Substitutions in a minibinder for a Cytophagales protein

The target is a thiamine-binding protein domain-containing protein from Cytophagales.

Target sequence: MHQINLGIQVVPIAAADQGYPIIDECIALIQKSGISYTVTPFETVLEGNYKEIMSLVHDIYERANTLSPETVINIRIHSKQNKDVVAKDKTDKF

Starting binder: SRELEQSVRNRSKAFLRNVERHVKELDDDEAKDLRKFAKEFVKDLKKAAKNPKLFDKIEKKYLKKVKKFPEFEEMVGIHARQLKRFAELA

Here is the predicted structure of the unmutated complex.
Amino acid sequence: MHQINLGIQVVPIAAADQGYPIIDECIALIQKSGISYTVTPFETVLEGNYKEIMSLVHDIYERANTLSPETVINIRIHSKQNKDVVAKDKTDKF
Amino acid sequence: SRELEQSVRNRSKAFLRNVERHVKELDDDEAKDLRKFAKEFVKDLKKAAKNPKLFDKIEKKYLKKVKKFPEFEEMVGIHARQLKRFAELA
Repeated sequence: MHQINLGIQVVPIAAADQGYPIIDECIALIQKSGISYTVTPFETVLEGNYKEIMSLVHDIYERANTLSPETVINIRIHSKQNKDVVAKDKTDKF
Repeated sequence: SRELEQSVRNRSKAFLRNVERHVKELDDDEAKDLRKFAKEFVKDLKKAAKNPKLFDKIEKKYLKKVKKFPEFEEMVGIHARQLKRFAELA
């Protein structure tokens, strides 16, 4: 199974002072997972095996739902049928 | 599976990197104890990559042992749980 890129953005719908702490906890889950990631202003891009990434996404969902009364989670997946998606190939040209 | 074994190798490297960062704040005896804990945990995770039934036993064992190193309790839980889930999907 080939490597993917998955963009994830957690958007807590909570009191104004609660949003960033909730997002920070989700990023900490990613940091502690050992999965390759890049934080951007809009989303965190995960790079790796689909099934492993979705195991992490499950934990992110559960943590966000524990901390926030309402959450929107945006997920985008870049997948190729027969080869790895490599985030460095998209960014190193610049 | 090969994908699970690679995941365990990658997570083991990340875990050990966090341990070496943290030992800088510890005395020599505490650092030795934490490194021993981490080496044993990584070794058992690698065994479980080849026999996934072991993940439940490993989770129970190391969540108990990690209480001596509370800074690592959540990370041990995350690795054991996420690797078990990966093995179940594979």

All structures and binding effects here are inferred by computation, not measured.

Would a binder mutant with Ser7 to Val and Lys36 to Ala be preferred over the starting design?

Prediction: No, the starting design binds better and remains the incumbent. Valine lacks the hydroxyl with which Ser7, on helix 1, hydrogen-bonds to target Glu52. Lys36, on helix 2, has no lasting target contact, so Ser7 is the likelier cause.

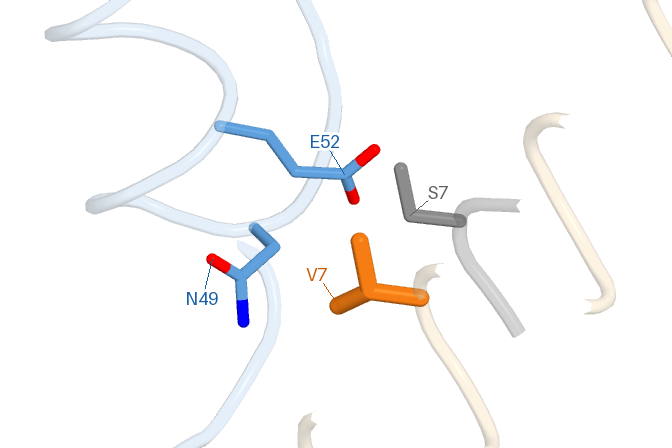
Ser7 to Val near target Asn49 and Glu52, with the old side chain gray, the new orange and target residues blue. Throughout, dashed lines are the polar contacts of just the one model drawn; some don't hold up in repeat predictions, and the text doesn't count them.

Would you expect His79 to Phe with Phe86 to Leu to loosen the binder's hold?

Prediction: Yes, it loosens. On helix 4, His79 hydrogen-bonds to the backbone of target Lys32, and Phe86 rests against target Asn49, Lys51 and Glu52. The mutant cannot be placed reliably, perhaps because phenylalanine cannot supply that bond.

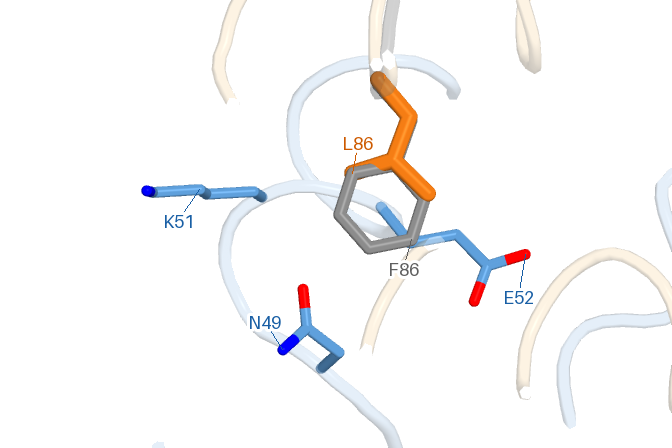
Phe86 to Leu, overlaid on the earlier pose, near target Asn49, Lys51 and Glu52.

How does Met75 to Phe with His79 to Ala compare with the incumbent?

Prediction: It probably underperforms. Met75 lies against target Lys32, where a rigid ring may fit poorly, and alanine gives up His79's hydrogen bond. Either could be responsible.

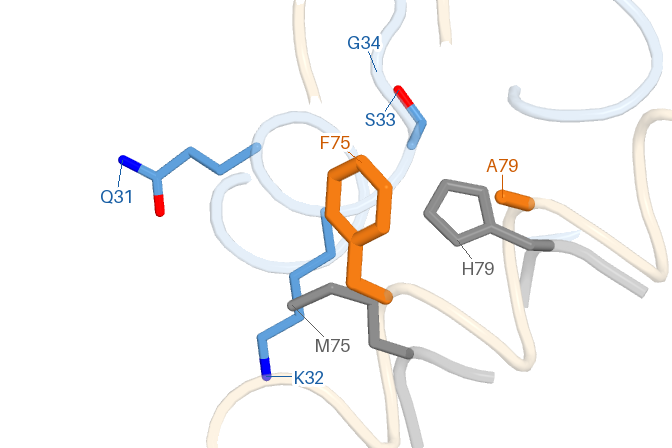
Met75 to Phe and His79 to Ala near target Lys32 and Ser33.

Might His79 to Asn with Phe86 to Met bind more poorly?

Prediction: No, it should bind better, and both substitutions are kept. Asn79 loses histidine's contact with target Ser33 but retains the bond to the Lys32 backbone. Flexible Met86 covers target Lys51 and Glu52, letting go of Asn49. Elsewhere, binder Arg11 gains packing against target Ile35 and Glu52, and binder Glu74 against target Lys32. The surfaces may settle closer, though neither substitution can be credited alone.

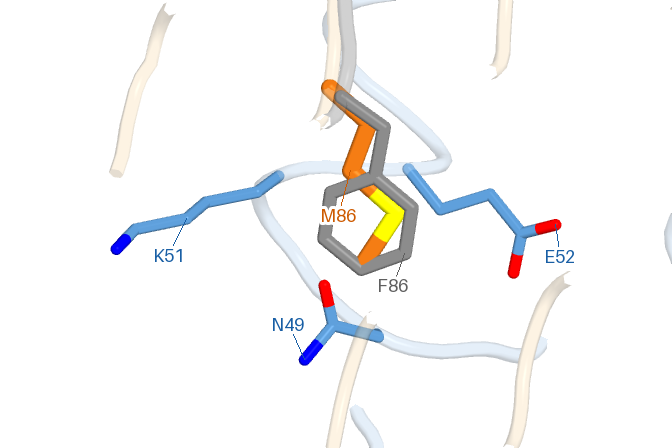
Phe86 to Met near target Asn49, Lys51 and Glu52.

Would Glu3 to Arg with Leu89 to Ile be preferred over this new incumbent?

Prediction: No, the incumbent binds far better. Glu3 hydrogen-bonds to the backbone of target Met1, and Leu89 touches target Lys51. Charge reversal at the first, or branching close to the helix backbone at the second, could disrupt the fit.

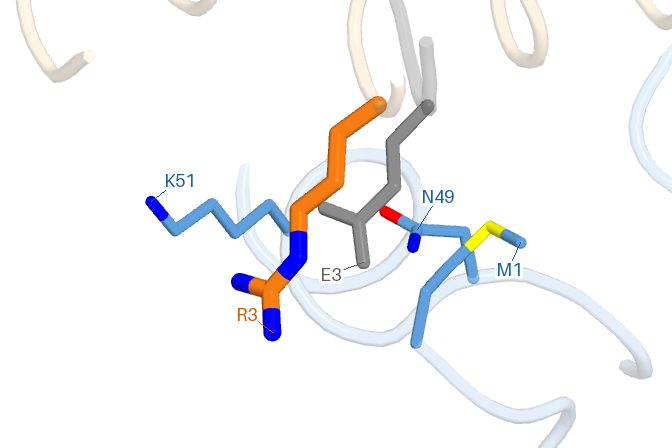
Glu3 to Arg near target Met1, Asn49 and Lys51.

Would you expect Leu89 to Met to weaken the hold?

Prediction: No, it tightens, and Met89 is carried forward. Leucine reaches only target Lys51, whereas methionine also meets Met54 and Ser55. Its longer, unbranched chain seems to extend the packing at the end of helix 4.

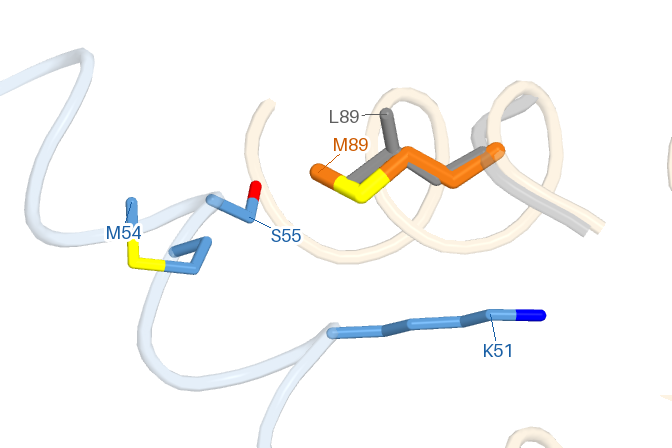
Leu89 to Met near target Lys51, Met54 and Ser55.

How does Arg11 to Leu fare against the incumbent?

Prediction: It probably does far worse. From helix 1, Arg11 forms a salt bridge with target Glu52, hydrogen-bonds to the Ser33 backbone and lies against Ile35. Leucine offers neither charge nor side-chain hydrogen bonds, which likely explains the loss.

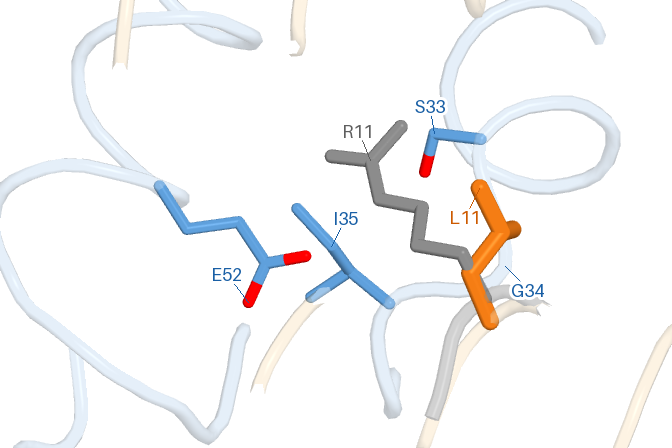
Arg11 to Leu, overlaid on the earlier pose, near target Ser33, Ile35 and Glu52.

Might Glu3 to Phe with Arg81 to His bind more poorly?

Prediction: Yes, much poorer binding is expected. In the incumbent, Glu3 hydrogen-bonds to target Met1 and Asn49, and Arg81 on helix 4 pairs with target Asp59. Phenylalanine cannot make those bonds, and histidine is shorter and mostly neutral, so both may contribute.

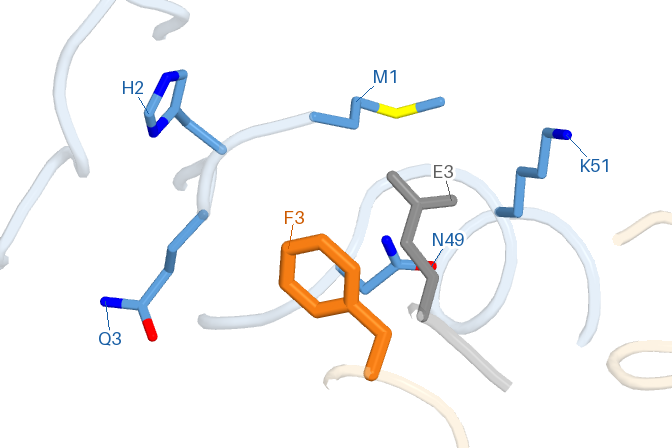
Glu3 to Phe near target Met1, Asn49 and Lys51.

Would Arg81 to Ile alone be preferred for engaging the target?

Prediction: No, the incumbent binds far better. Isoleucine cannot form the salt bridge to target Asp59, suggesting that this charge pair matters in the current design.

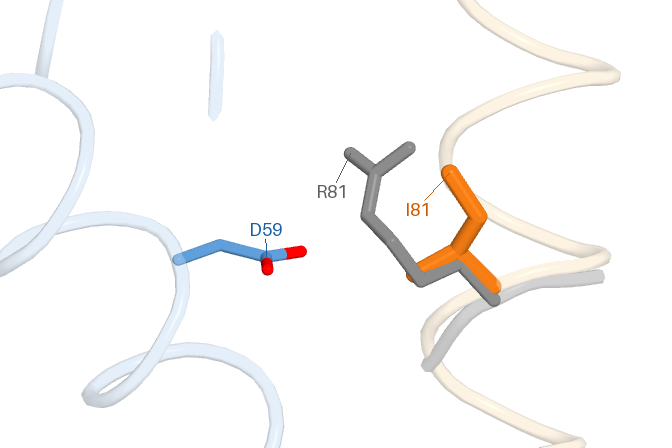
Arg81 to Ile, overlaid on the earlier pose, near target Asp59.

Would you expect Gln82 to Tyr to loosen the hold?

Prediction: Yes, it loosens greatly. Gln82, on helix 4, nestles among target Ser55, Leu56 and Asp59, hydrogen-bonding to Asp59 and, through its own backbone, to Ser55. Tyrosine is probably too bulky for this spot.

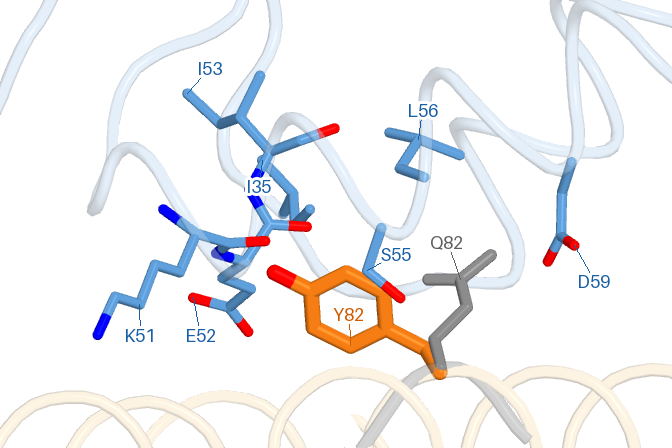
Gln82 to Tyr, overlaid on the earlier pose, near target Ser55, Leu56 and Asp59.

How does Glu74 to Tyr with Met89 to Pro affect the binder?

Prediction: The mutant probably falls far short of the incumbent. Tyrosine cannot replace Glu74's salt bridges to target Lys32 and Arg63. Proline lacks methionine's reach toward target Met54 and Ser55 and may distort helix 4. Their effects cannot be separated.

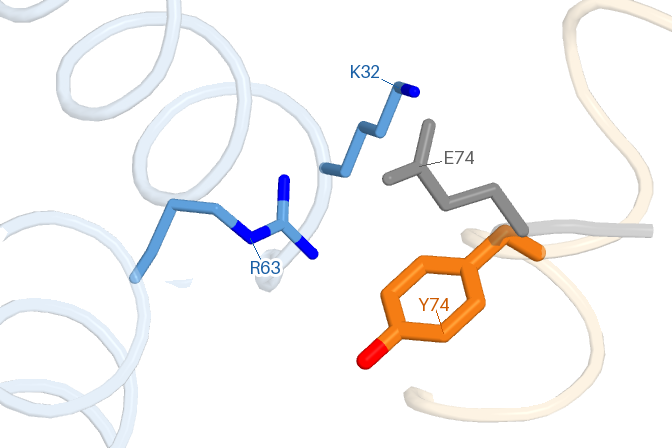
Glu74 to Tyr near target Lys32 and Arg63.

Might Glu74 to Gln with Gln82 to Asn bind less well?

Prediction: Yes, poorer binding is expected. Neutral Gln74 hydrogen-bonds to target Lys32 but forms no salt bridges. Asn82 keeps its backbone bond to target Ser55 yet loses the surrounding packing and the bond to Asp59, apparently for lack of length. Binder Met89 also slips off target Met54 and Ser55, and a new contact between binder Arg11 and target Gly34 seems not to compensate.

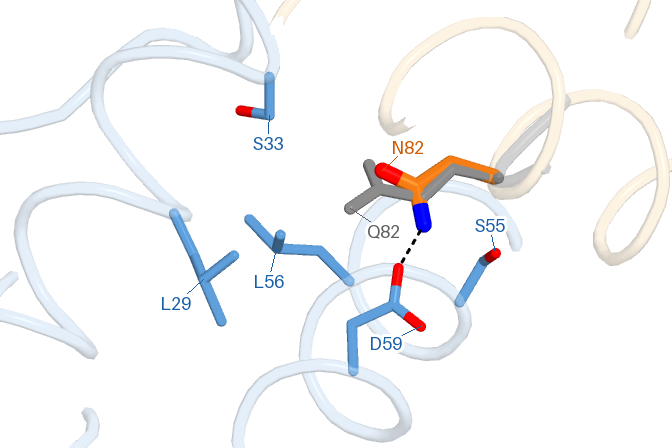
Gln82 to Asn near target Ser55, Leu56 and Asp59.

Would Glu74 to Ser with Arg85 to Ser be preferred over the incumbent?

Prediction: No, the incumbent binds far better. Arg85, on helix 4, hydrogen-bonds to target Ser55, leans on His58 and pairs with Asp59. Small, neutral serines probably sacrifice both this network and Glu74's salt bridges.

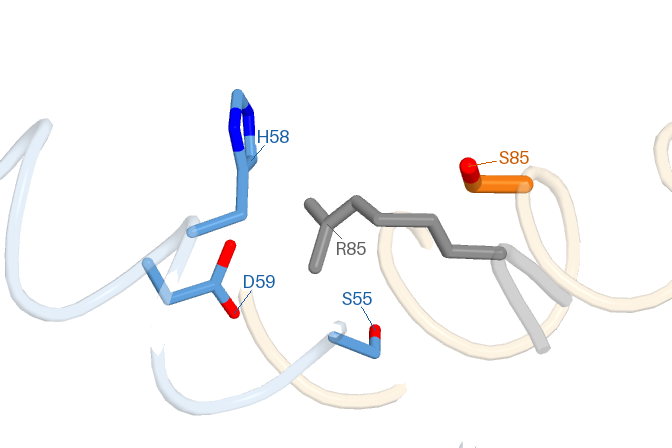
Arg85 to Ser near target Ser55, His58 and Asp59.

Would you expect Ala14 to Lys with Val23 to Ala to weaken the grip?

Prediction: No, it tightens, and both helix 1 substitutions are kept. Ala14 only grazes target Gly34, whereas Lys14 lies against it and hydrogen-bonds to its backbone and to target Ser36. Position 23 has no lasting target contact either way. Lysine's reach into this loop is the likelier explanation, though it is not tested alone.

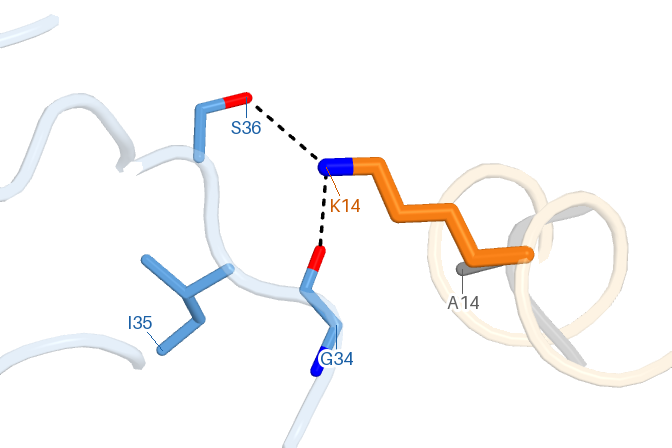
Ala14 to Lys near target Gly34, Ile35 and Ser36.

How does Glu3 to Asp with Glu74 to Asp compare with the incumbent?

Prediction: It probably outperforms it, and both substitutions are carried forward. Asp3 keeps the hydrogen bonds to target Met1 and Asn49 but loses packing against Met1. Asp74 keeps the salt bridge to target Lys32 but loses the one to Arg63. These contacts do not explain the gain.

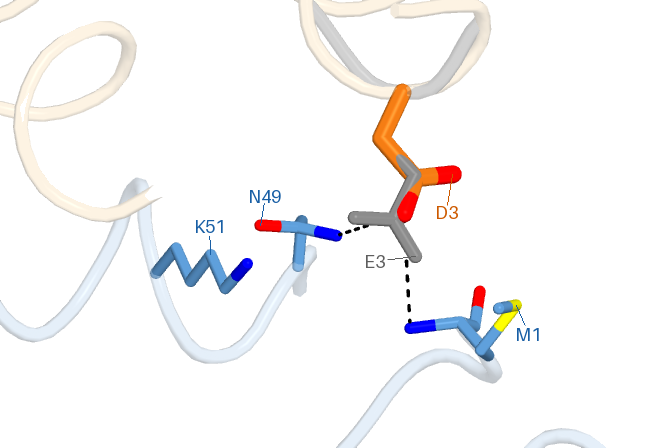
Glu3 to Asp near target Met1, Asn49 and Lys51.

Might Ser7 to Val with Arg81 to Gln bind more poorly?

Prediction: Yes, weaker binding is expected. Val7 touches target Glu52 without serine's hydrogen bond. Arg81 by now only brushes target Asp59, and Gln81 scarcely reaches target Ser55, while binder Gln82 loses its packing against Asp59. The missing hydroxyl would fit both Val7 mutants, although neither isolates it.

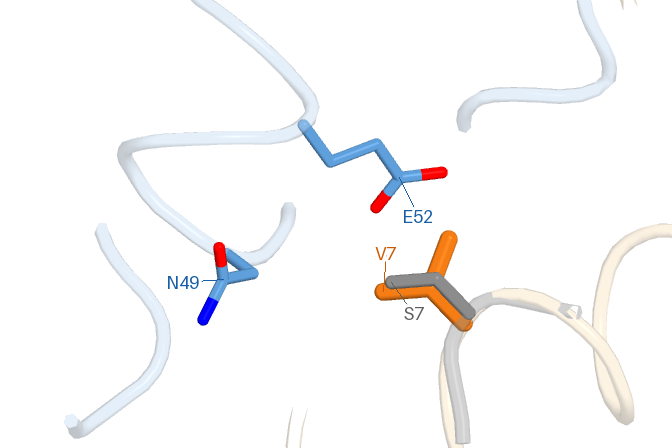
Ser7 to Val near target Asn49 and Glu52.

The best design overall carries Asp3, Lys14, Ala23, Asp74, Asn79, Met86 and Met89. It is predicted to bind far better than the start, with a confidently modelled interface.

Final binder: SRDLEQSVRNRSKKFLRNVERHAKELDDDEAKDLRKFAKEFVKDLKKAAKNPKLFDKIEKKYLKKVKKFPEFEDMVGINARQLKRMAEMA

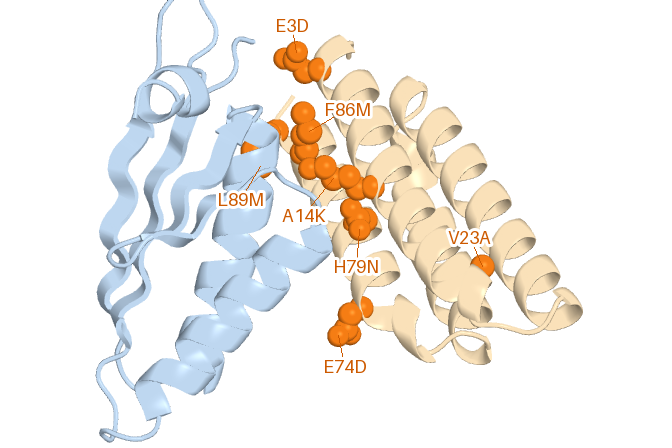
The final complex, with the target pale blue, the binder pale orange and side chains that differ from the start as orange spheres.

What, then, does this target want? On binder helix 1, the predictions favor polar side chains: an acid at 3 for target Met1 and Asn49, serine at 7 and arginine at 11 for target Glu52, and lysine at 14 for the target loop around Gly34.

On helix 4, they favor an acid at 74 and a compact hydrogen-bond donor at 79 facing target Lys32, with binder Met75 and Ile78 packing alongside. Glutamine at 82 and arginine at 85 engage target Ser55 and Asp59, and flexible methionines at 86 and 89 cover the area around target Lys51. Arginine remains preferred at 81, despite its marginal final contact.

The predictions disfavor hydrophobic replacements for Arg11 or Arg81 and a bulky ring at 82. Less certainly, since the evidence comes from paired substitutions, they also disfavor removing the acids at 3 and 74, losing the hydrogen bonds at 7 and 79, or shortening 82 and 85.